Interviewer: How does a binder cover exposed isoleucines while also satisfying the charged side chains and backbone groups around them? That is the problem at this site on ribosomal protein L7Ae/L30e/S12e/Gadd45 from Clostridia.

The target sequence is: MNDRALGLLGIARRASALSLGHDAALSSVKEGRASVCILASDSSERLKDEFISLCEKTGGKTPAITLGCTMNDLGRCLGAKMTAVLTVNDGGFARKITELIREESNI

The starting nanobody is: EVQLVESGGGVVQPGGSLRLSCAASGFTISDANMYWYRQAAGIERELIASIYNDGGTKYVDSVKGRFTISRDNSENTMYLQMNSLRAEDTGLYYCAKARGLFIPLSSKDAKYVYWGQGTLVTVSS

Structure prediction before any mutation:
Amino acid sequence: MNDRALGLLGIARRASALSLGHDAALSSVKEGRASVCILASDSSERLKDEFISLCEKTGGKTPAITLGCTMNDLGRCLGAKMTAVLTVNDGGFARKITELIREESNI
Amino acid sequence: EVQLVESGGGVVQPGGSLRLSCAASGFTISDANMYWYRQAAGIERELIASIYNDGGTKYVDSVKGRFTISRDNSENTMYLQMNSLRAEDTGLYYCAKARGLFIPLSSKDAKYVYWGQGTLVTVSS
Repeated sequence: MNDRALGLLGIARRASALSLGHDAALSSVKEGRASVCILASDSSERLKDEFISLCEKTGGKTPAITLGCTMNDLGRCLGAKMTAVLTVNDGGFARKITELIREESNI
Repeated sequence: EVQLVESGGGVVQPGGSLRLSCAASGFTISDANMYWYRQAAGIERELIASIYNDGGTKYVDSVKGRFTISRDNSENTMYLQMNSLRAEDTGLYYCAKARGLFIPLSSKDAKYVYWGQGTLVTVSS
């Protein structure tokens, strides 16, 4: 479980720095607003393939990460419905959240 | 085009050492997140070591303290130094490059990387 990363995601949501869900996340990456794309652990393979490919096309501008929690847990933590994908649209939040996800993983 | 060529595998006795190399082309290795995976017979590929574009590293517990991932940016080559080898380290070893800067969190993310062909390590007395 990525407790510290989820906490910072909650703060980022309150700062209006997230795009939640497929359509909002897709728009954010395509329009260059997304600093990182985060996928729930139980996101479908089709969704993961879609966003990982999209992010790869940005040439490293928007990395994609799989979070160690489910769509239900992510939605509940953010006070939102089930969330399979989101973007963090602020560089400072994105850097810190990514570092926490790496630190909280077993690898 | 992304290409990864592993070398340095072989047969070694328990307690021995090997150094694996992964020569990369089609991208600059210092701009990438790079990984070593291994696959024992009858088992899915296991992510064992990571080196990120910022130089940070991570290891699974089973190799921590025995294996060291590193890179030589001037040779565009990644390495895995394997010390204190055990029979359970036997397997096919793959280097991998993340698509973009994707950060796999588990071995189940294996489909989202570019793969080399693998190099065989056999630890046998």

Designer: All the structures and binding outcomes here are computed, and none is measured. Numbering is sequential along each chain, with no antibody scheme. At the start, the binder's CDR3 loop lies across target Ile52 and the strand from Ala64 to Thr66, while CDR2 meets target Arg102 and the terminal Ile107.

Interviewer: If G100Y and D109S are made in CDR3, does binding suffer?

Designer: Yes, predicted binding suffers, so the starting design remains the incumbent. Binder Gly100 and Asp109 only graze target Glu56 and Thr66, respectively. The variant has no reliable pose to explain the loss, though a ring may not fit where glycine sits.

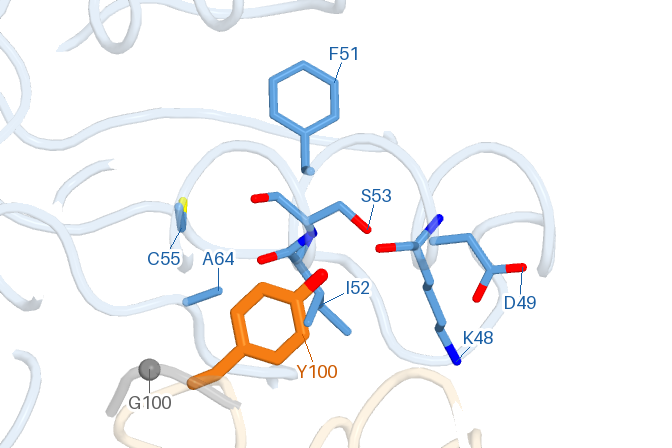
G100Y is overlaid on the earlier pose, with the old residue gray, the new orange, and target residues including Ile52, Cys55 and Ala64 blue. The close-ups each come from a single predicted structure, whose polar contacts are dashed; the text follows the consensus of the predictions, so the two can differ.

Interviewer: Do L101N and F102Y, also in CDR3, make a better binder?

Designer: Yes, a far better one by prediction, and both carry forward. Binder Asn101 rests on target Pro63 as leucine does. Binder Tyr102 keeps target Ile52 but gives up phenylalanine's packing on Ala64 and Ile65. Elsewhere, binder Arg99 gains a salt bridge to target Asp49, and binder Leu105 a backbone hydrogen bond to target Asn106. The loop may settle better overall, but neither replacement can take sole credit.

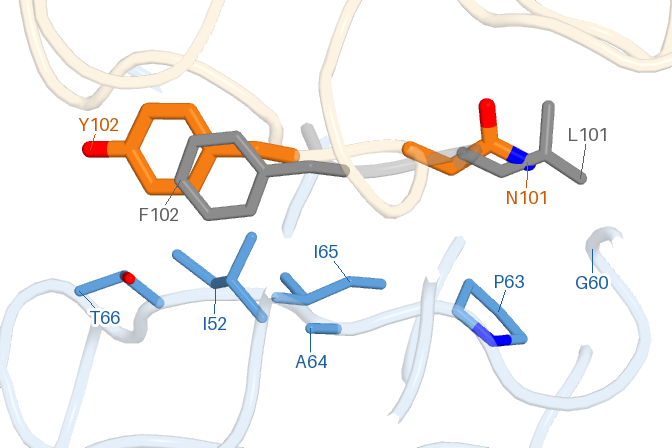
L101N and F102Y appear with target Ile52, Pro63, Ala64 and Ile65.

Interviewer: Is the binder worse than the incumbent after K58D in CDR2 and L105I in CDR3?

Designer: Yes, it is predicted to bind far worse. Binder Lys58 hydrogen-bonds to target Ser105 and the Arg102 backbone and lies against Ile107, whereas aspartate merely brushes Arg102. Binder Ile105 still meets target Thr66 and adds Ser105, but loses the Asn106 backbone bond. Aspartate's charge may sit poorly near the target's terminal carboxylate.

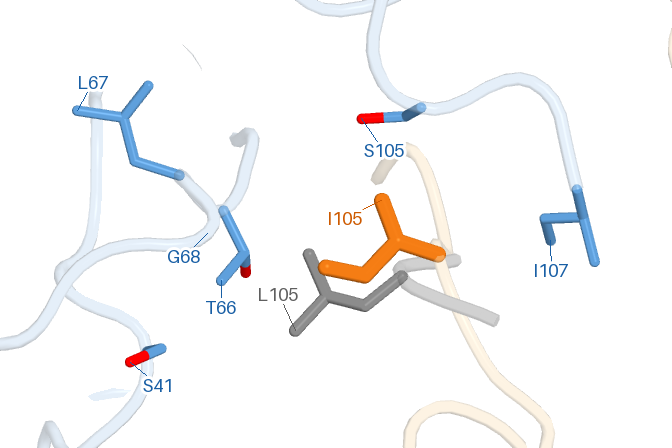
L105I is shown with target Thr66, Ser105 and Ile107.

Interviewer: Label the CDR2 pair D54Y and K58R as gain, loss or neutral.

Designer: A large predicted loss. In the incumbent, binder Asp54 forms a salt bridge with target Arg102, and binder Lys58 bonds to that residue's backbone. Tyrosine cannot supply the negative charge, and arginine presents its donors differently. With no dependable pose for the variant, either cause is conjecture.

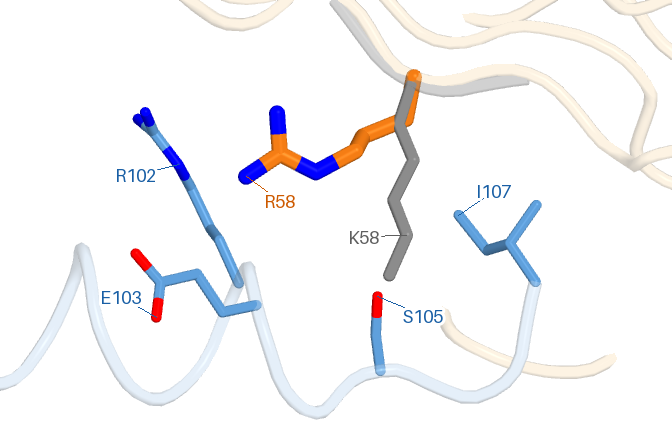
K58R is overlaid on the earlier pose beside target Arg102, Ser105 and Ile107.

Interviewer: Could K58G, with P104I in CDR3, cost the binder some grip?

Designer: No, the modelled grip tightens, making this the incumbent. Binder Gly58 gives up lysine's hydrogen bonds, and binder position 104 trades a faint touch on target Ser105 for one on Ile107. Meanwhile, binder Tyr52 and Asn101 gain hydrogen bonds to the target backbone at Ile107 and Gly60, respectively. The benefit looks indirect, perhaps from letting neighbours settle.

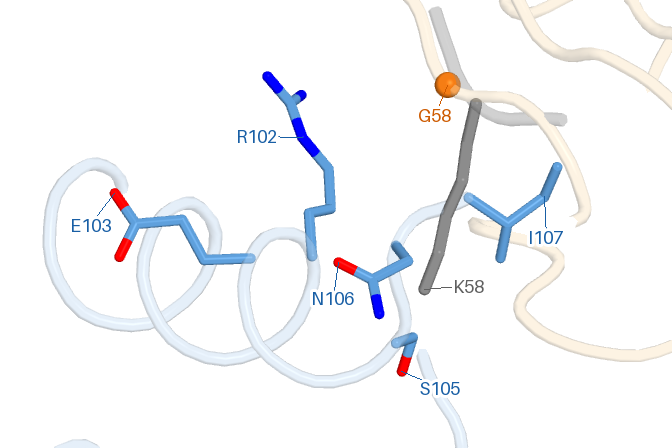
K58G appears with target Arg102, Ser105, Asn106 and Ile107.

Interviewer: Sort N101L with Y102L: stronger binder, weaker binder or no change?

Designer: A much weaker binder, as predicted here. Binder Leu101 lies against target Gly60 and Pro63, but its side chain cannot donate asparagine's hydrogen bond. Binder Tyr102 by now reaches target Ile52, Ala64 and Ile65 and bonds to Thr66, while leucine keeps only the first two. Hydrophobic contact alone seems a poor substitute.

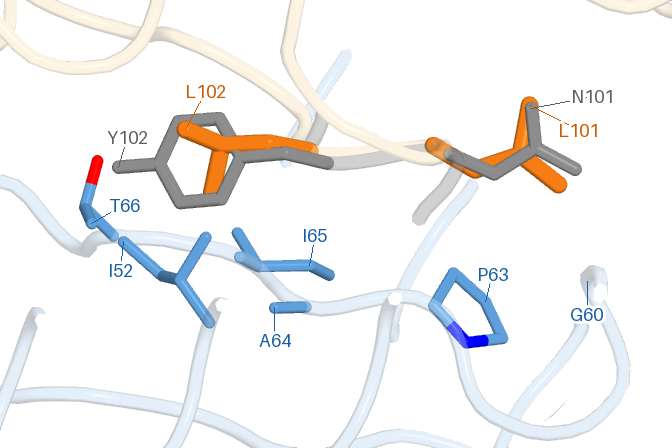
N101L and Y102L are shown with target Ile52, Gly60, Pro63 and Thr66.

Interviewer: If G58D and L105F are made, does binding suffer?

Designer: Yes, computed binding suffers badly. Binder Asp58 packs against target Ile107, which glycine only skims, but binder Tyr52 loses its hydrogen bond there. Binder Phe105 keeps leucine's current contacts with target Ile65, Ile101 and Ser105, while losing Arg102. Misplaced charge or extra bulk could be responsible.

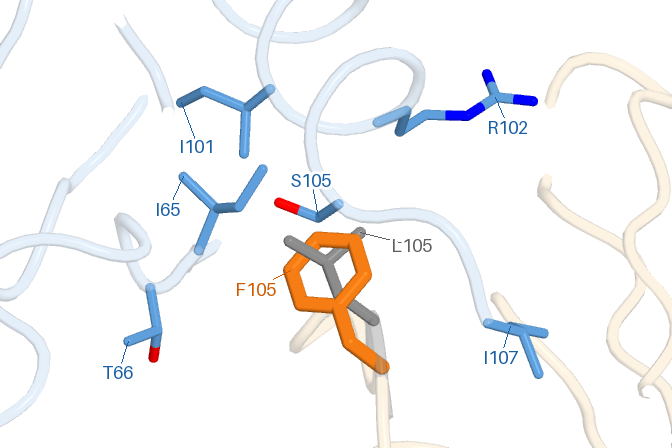
L105F appears among target Ile65, Ile101, Arg102 and Ser105.

Interviewer: Do Y52V in CDR2 and G100K make a better binder?

Designer: No, the prediction is a far worse one, with no trustworthy pose. Valine lacks the ring and hydroxyl that binder Tyr52 uses against target Arg102 and Ile107. Lysine adds a long chain where binder Gly100 lies near target Cys55, Glu56 and Gly60, so crowding is also plausible.

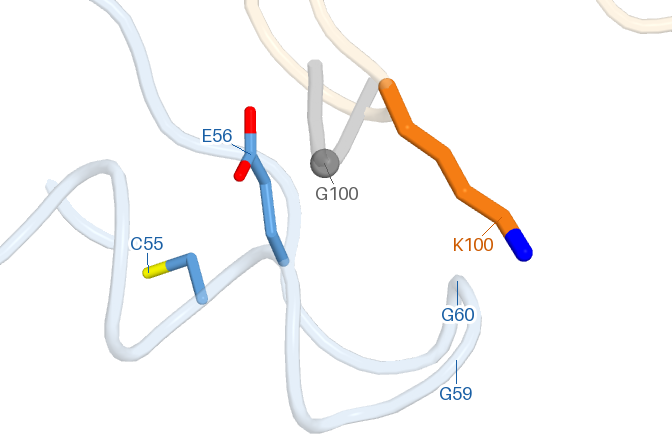
G100K is shown with target Cys55, Glu56, Gly59 and Gly60.

Interviewer: Is the binder worse after S50R in CDR2 and Y112W in CDR3?

Designer: Yes, it is expected to bind far worse than the incumbent. Binder Arg50 keeps serine's packing on target Ile107 and bonds to its backbone, while binder Tyr52 loses that bond. Binder Trp112 stays on target Ile52, adds Lys48, and swaps a hydrogen bond to Glu45 for one to Asp49. These exchanges don't explain so large a drop.

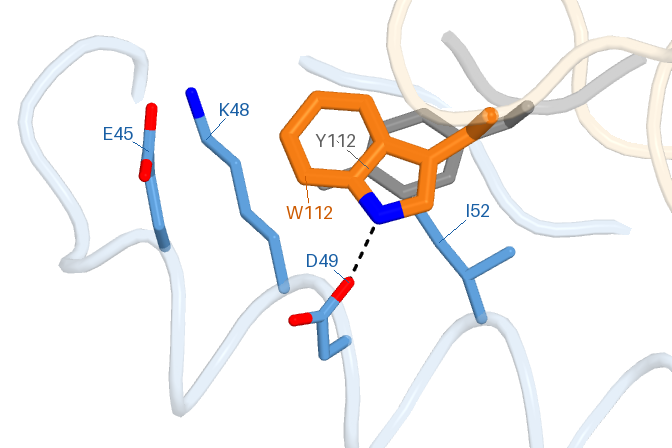
Y112W appears with target Glu45, Lys48, Asp49 and Ile52.

Interviewer: Y102F and I104P restore starting residues. Gain, loss or neutral?

Designer: A predicted loss. Lacking the hydroxyl, binder Phe102 loses the bond to target Thr66, and it also leaves Ile65. Binder Pro104 has no lasting contact, where isoleucine brushes target Ile107. New salt bridges elsewhere apparently don't compensate, though this round cannot separate the hydroxyl's effect from proline's constraint on the loop.

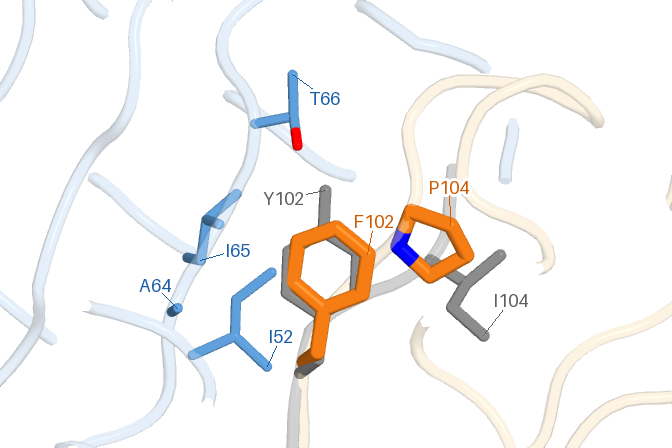
Y102F and I104P are shown with target Ile52, Ala64, Ile65 and Thr66.

Interviewer: Could G56Y alone, in CDR2, loosen the grip?

Designer: No, the predicted grip tightens, and the replacement carries forward. Binder Gly56 hardly reaches target Arg102, whereas tyrosine lies against it and hydrogen-bonds to its backbone. An aromatic ring suits arginine's long chain and flat head, which may explain the gain. Binder Lys111 also picks up a salt bridge to target Asp49.

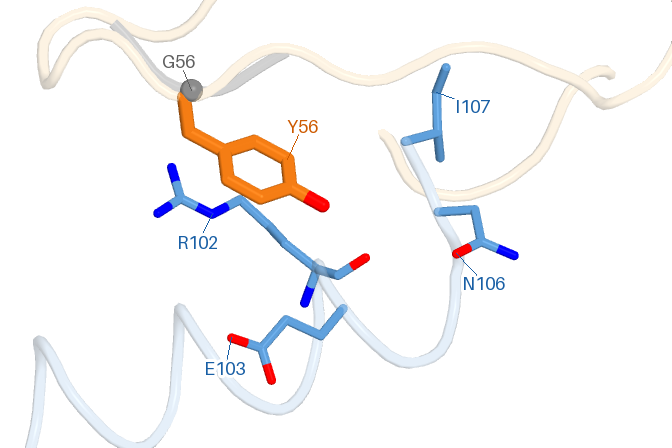
G56Y appears with target Arg102, Glu103, Asn106 and Ile107.

Interviewer: Where do Y56S and L105T belong: stronger, weaker or no change?

Designer: Essentially no change in predicted binding, so the incumbent stays. Binder Ser56 hydrogen-bonds to target Arg102 without the ring's packing, and binder Thr105 keeps leucine's contacts with target Ile65 and Ile101. Binder Asp54 loses its salt bridge, but new bonds to target Asn106 and Asp49 may offset that.

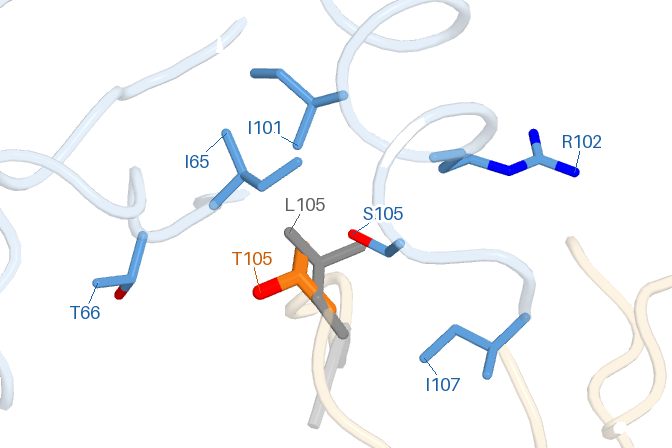
L105T is shown with target Ile65, Ile101 and Ser105.

Interviewer: If D54W and Y59H are made in CDR2, does binding suffer?

Designer: Yes, modelled binding suffers. Binder Trp54 loses the salt bridge to target Arg102, and binder His59 loses the backbone bond to target Asn106, leaving only glancing contacts. Binder Tyr56 also loses its hydrogen bond, suggesting that CDR2 sits less snugly.

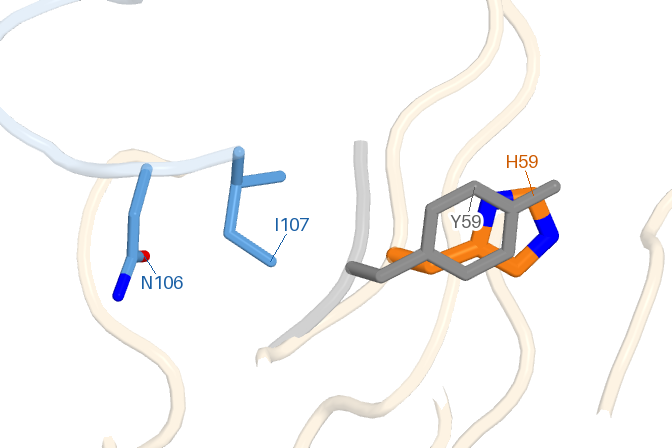
Y59H appears beside target Asn106 and Ile107.

Interviewer: Do Y56Q and L105I make a better binder?

Designer: No, it is predicted to be about the same, and neither is kept. Binder Gln56 only skims target Arg102, losing tyrosine's packing and bond, while binder Ile105 preserves contact with target Ile65, Ile101 and Ser105. Isoleucine looks a fair substitute for leucine, but the contacts don't show why losing the ring is tolerated.

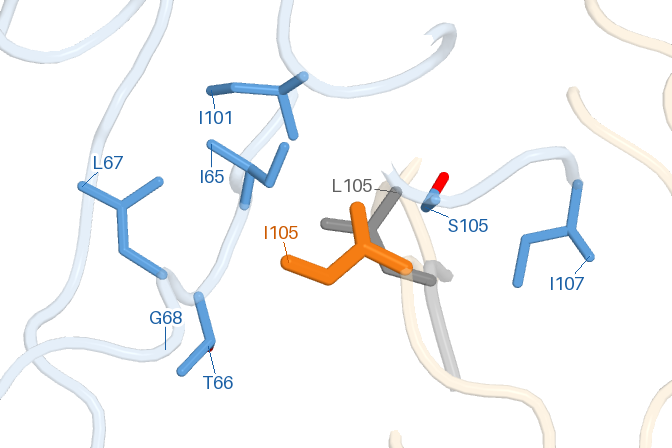
L105I is shown among target Ile65, Ile101 and Ser105.

Interviewer: Is the binder worse than the incumbent after Y56D and Y102I?

Designer: Yes, far worse in the prediction. Binder Asp56 scarcely meets target Arg102 despite their opposite charges, forfeiting tyrosine's hold there. Binder Ile102 keeps target Ile52 and Ala64 but loses Ile65 and the Thr66 bond, probably for want of reach and a hydroxyl.

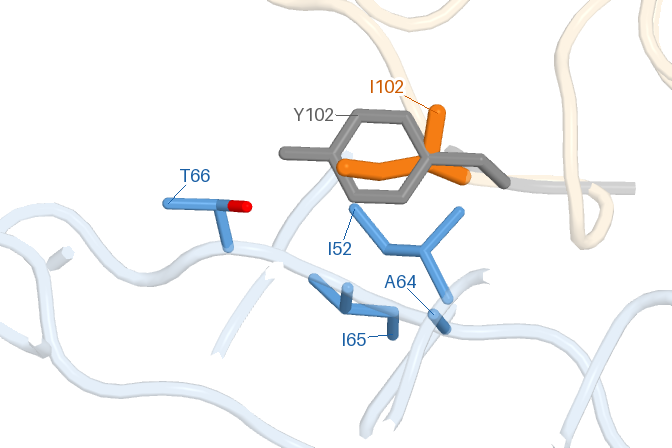
Y102I appears with target Ile52, Ala64, Ile65 and Thr66.

Interviewer: Label Y56S with L105I as gain, loss or neutral.

Designer: Neutral for computed binding, so the incumbent stands. Binder Ser56 again replaces tyrosine's contacts with a hydrogen bond to target Arg102, while binder Asp54 loses its salt bridge. Binder Ile105 leaves target Ser105 but holds Ile65 and Ile101, which may be the contacts that matter more.

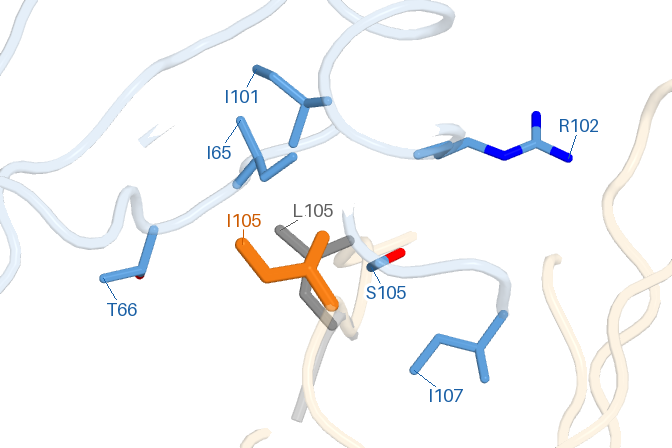
L105I is drawn with target Ile65, Ile101, Arg102 and Ser105.

Interviewer: Could Y52I alone cost some grip?

Designer: Yes, the predicted grip loosens. Binder Tyr52 lies against target Arg102 and Ile107 and bonds to the latter's backbone, whereas isoleucine just grazes Arg102. Binder Tyr56 loses its hydrogen bond too. This round isolates the position and suggests that a hydrophobic side chain alone is not enough.

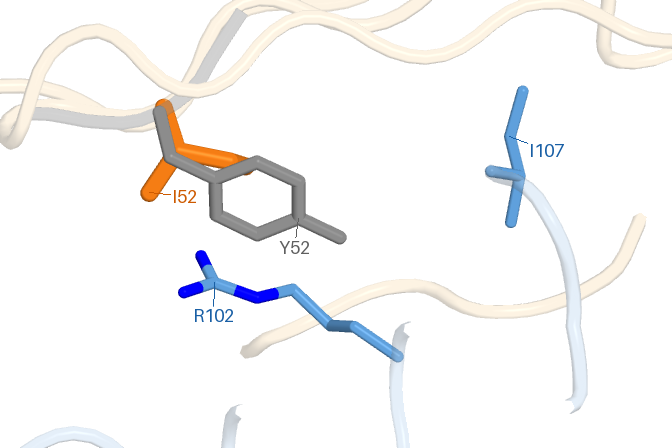
Y52I appears with target Arg102 and Ile107.

Interviewer: Sort Y52T with Y102N: stronger, weaker or no change?

Designer: Far weaker, by prediction. Binder Thr52 retains only a light touch on target Arg102. Binder Asn102 rests on target Ala64 and bonds to its backbone, but abandons Ile52, Ile65 and Thr66. These small polar residues apparently cannot cover the surface that the rings do.

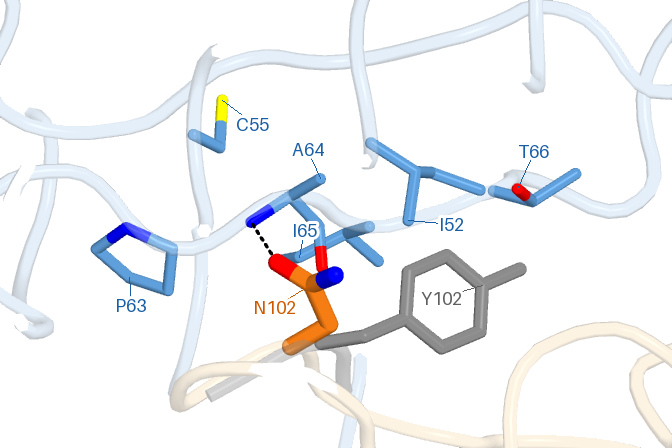
Y102N is shown with target Ile52, Ala64, Ile65 and Thr66.

Interviewer: If G100R and Y112G are made, does binding suffer?

Designer: Yes, predicted binding suffers greatly, and the variant cannot be placed reliably. Glycine removes binder Tyr112's packing on target Ile52 and its bond to Asp49. Arginine may crowd the target helix around Cys55, which binder Gly100 only brushes.

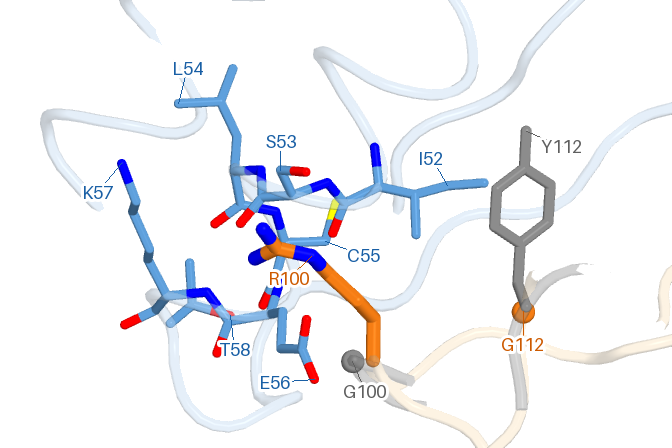
G100R and Y112G are overlaid on the earlier pose with target Ile52, Cys55 and Glu56.

Interviewer: Which design comes out best overall?

Designer: The one carrying G56Y, K58G, L101N, F102Y and P104I. It is predicted to bind far better than the start, with a confidently modelled interface.

Its sequence is: EVQLVESGGGVVQPGGSLRLSCAASGFTISDANMYWYRQAAGIERELIASIYNDGYTGYVDSVKGRFTISRDNSENTMYLQMNSLRAEDTGLYYCAKARGNYIILSSKDAKYVYWGQGTLVTVSS

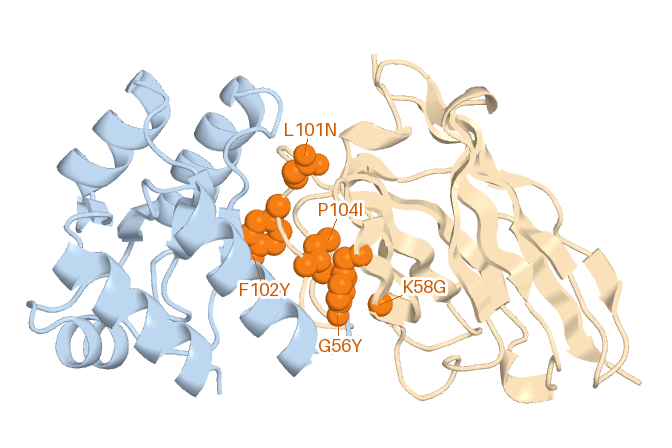
The final complex shows the target in pale blue and the binder in pale orange, with side chains changed from the start as orange spheres.

Interviewer: What does this target want from a binder?

Designer: The predictions favor side chains that pack and hydrogen-bond at once. In CDR3, that means Tyr102 across target Ile52 and the strand out to Thr66, alongside Asn101 bonding to target Gly60. Binder Ile103 pairs its backbone with target Ala64, and binder position 105 covers target Ile65 and Ile101 with leucine, though isoleucine and threonine seem tolerated. Binder Arg99, Lys111, Tyr112 and Tyr114 meet the target's acidic Glu45, Asp49 and Glu56.

In CDR2, they favor Tyr52, Asp54 and Tyr56 around target Arg102, with Tyr52 also holding the target's terminus. At binder position 56, tyrosine beats glycine, while serine and glutamine roughly match it in paired replacements.

They disfavor stripping the ring from binder position 52 or 102. Designs with bulky residues at binder position 54 or 100, or aspartate at 58, also fare poorly. Apart from position 52, these warnings rest on paired replacements, so the blame is inferred.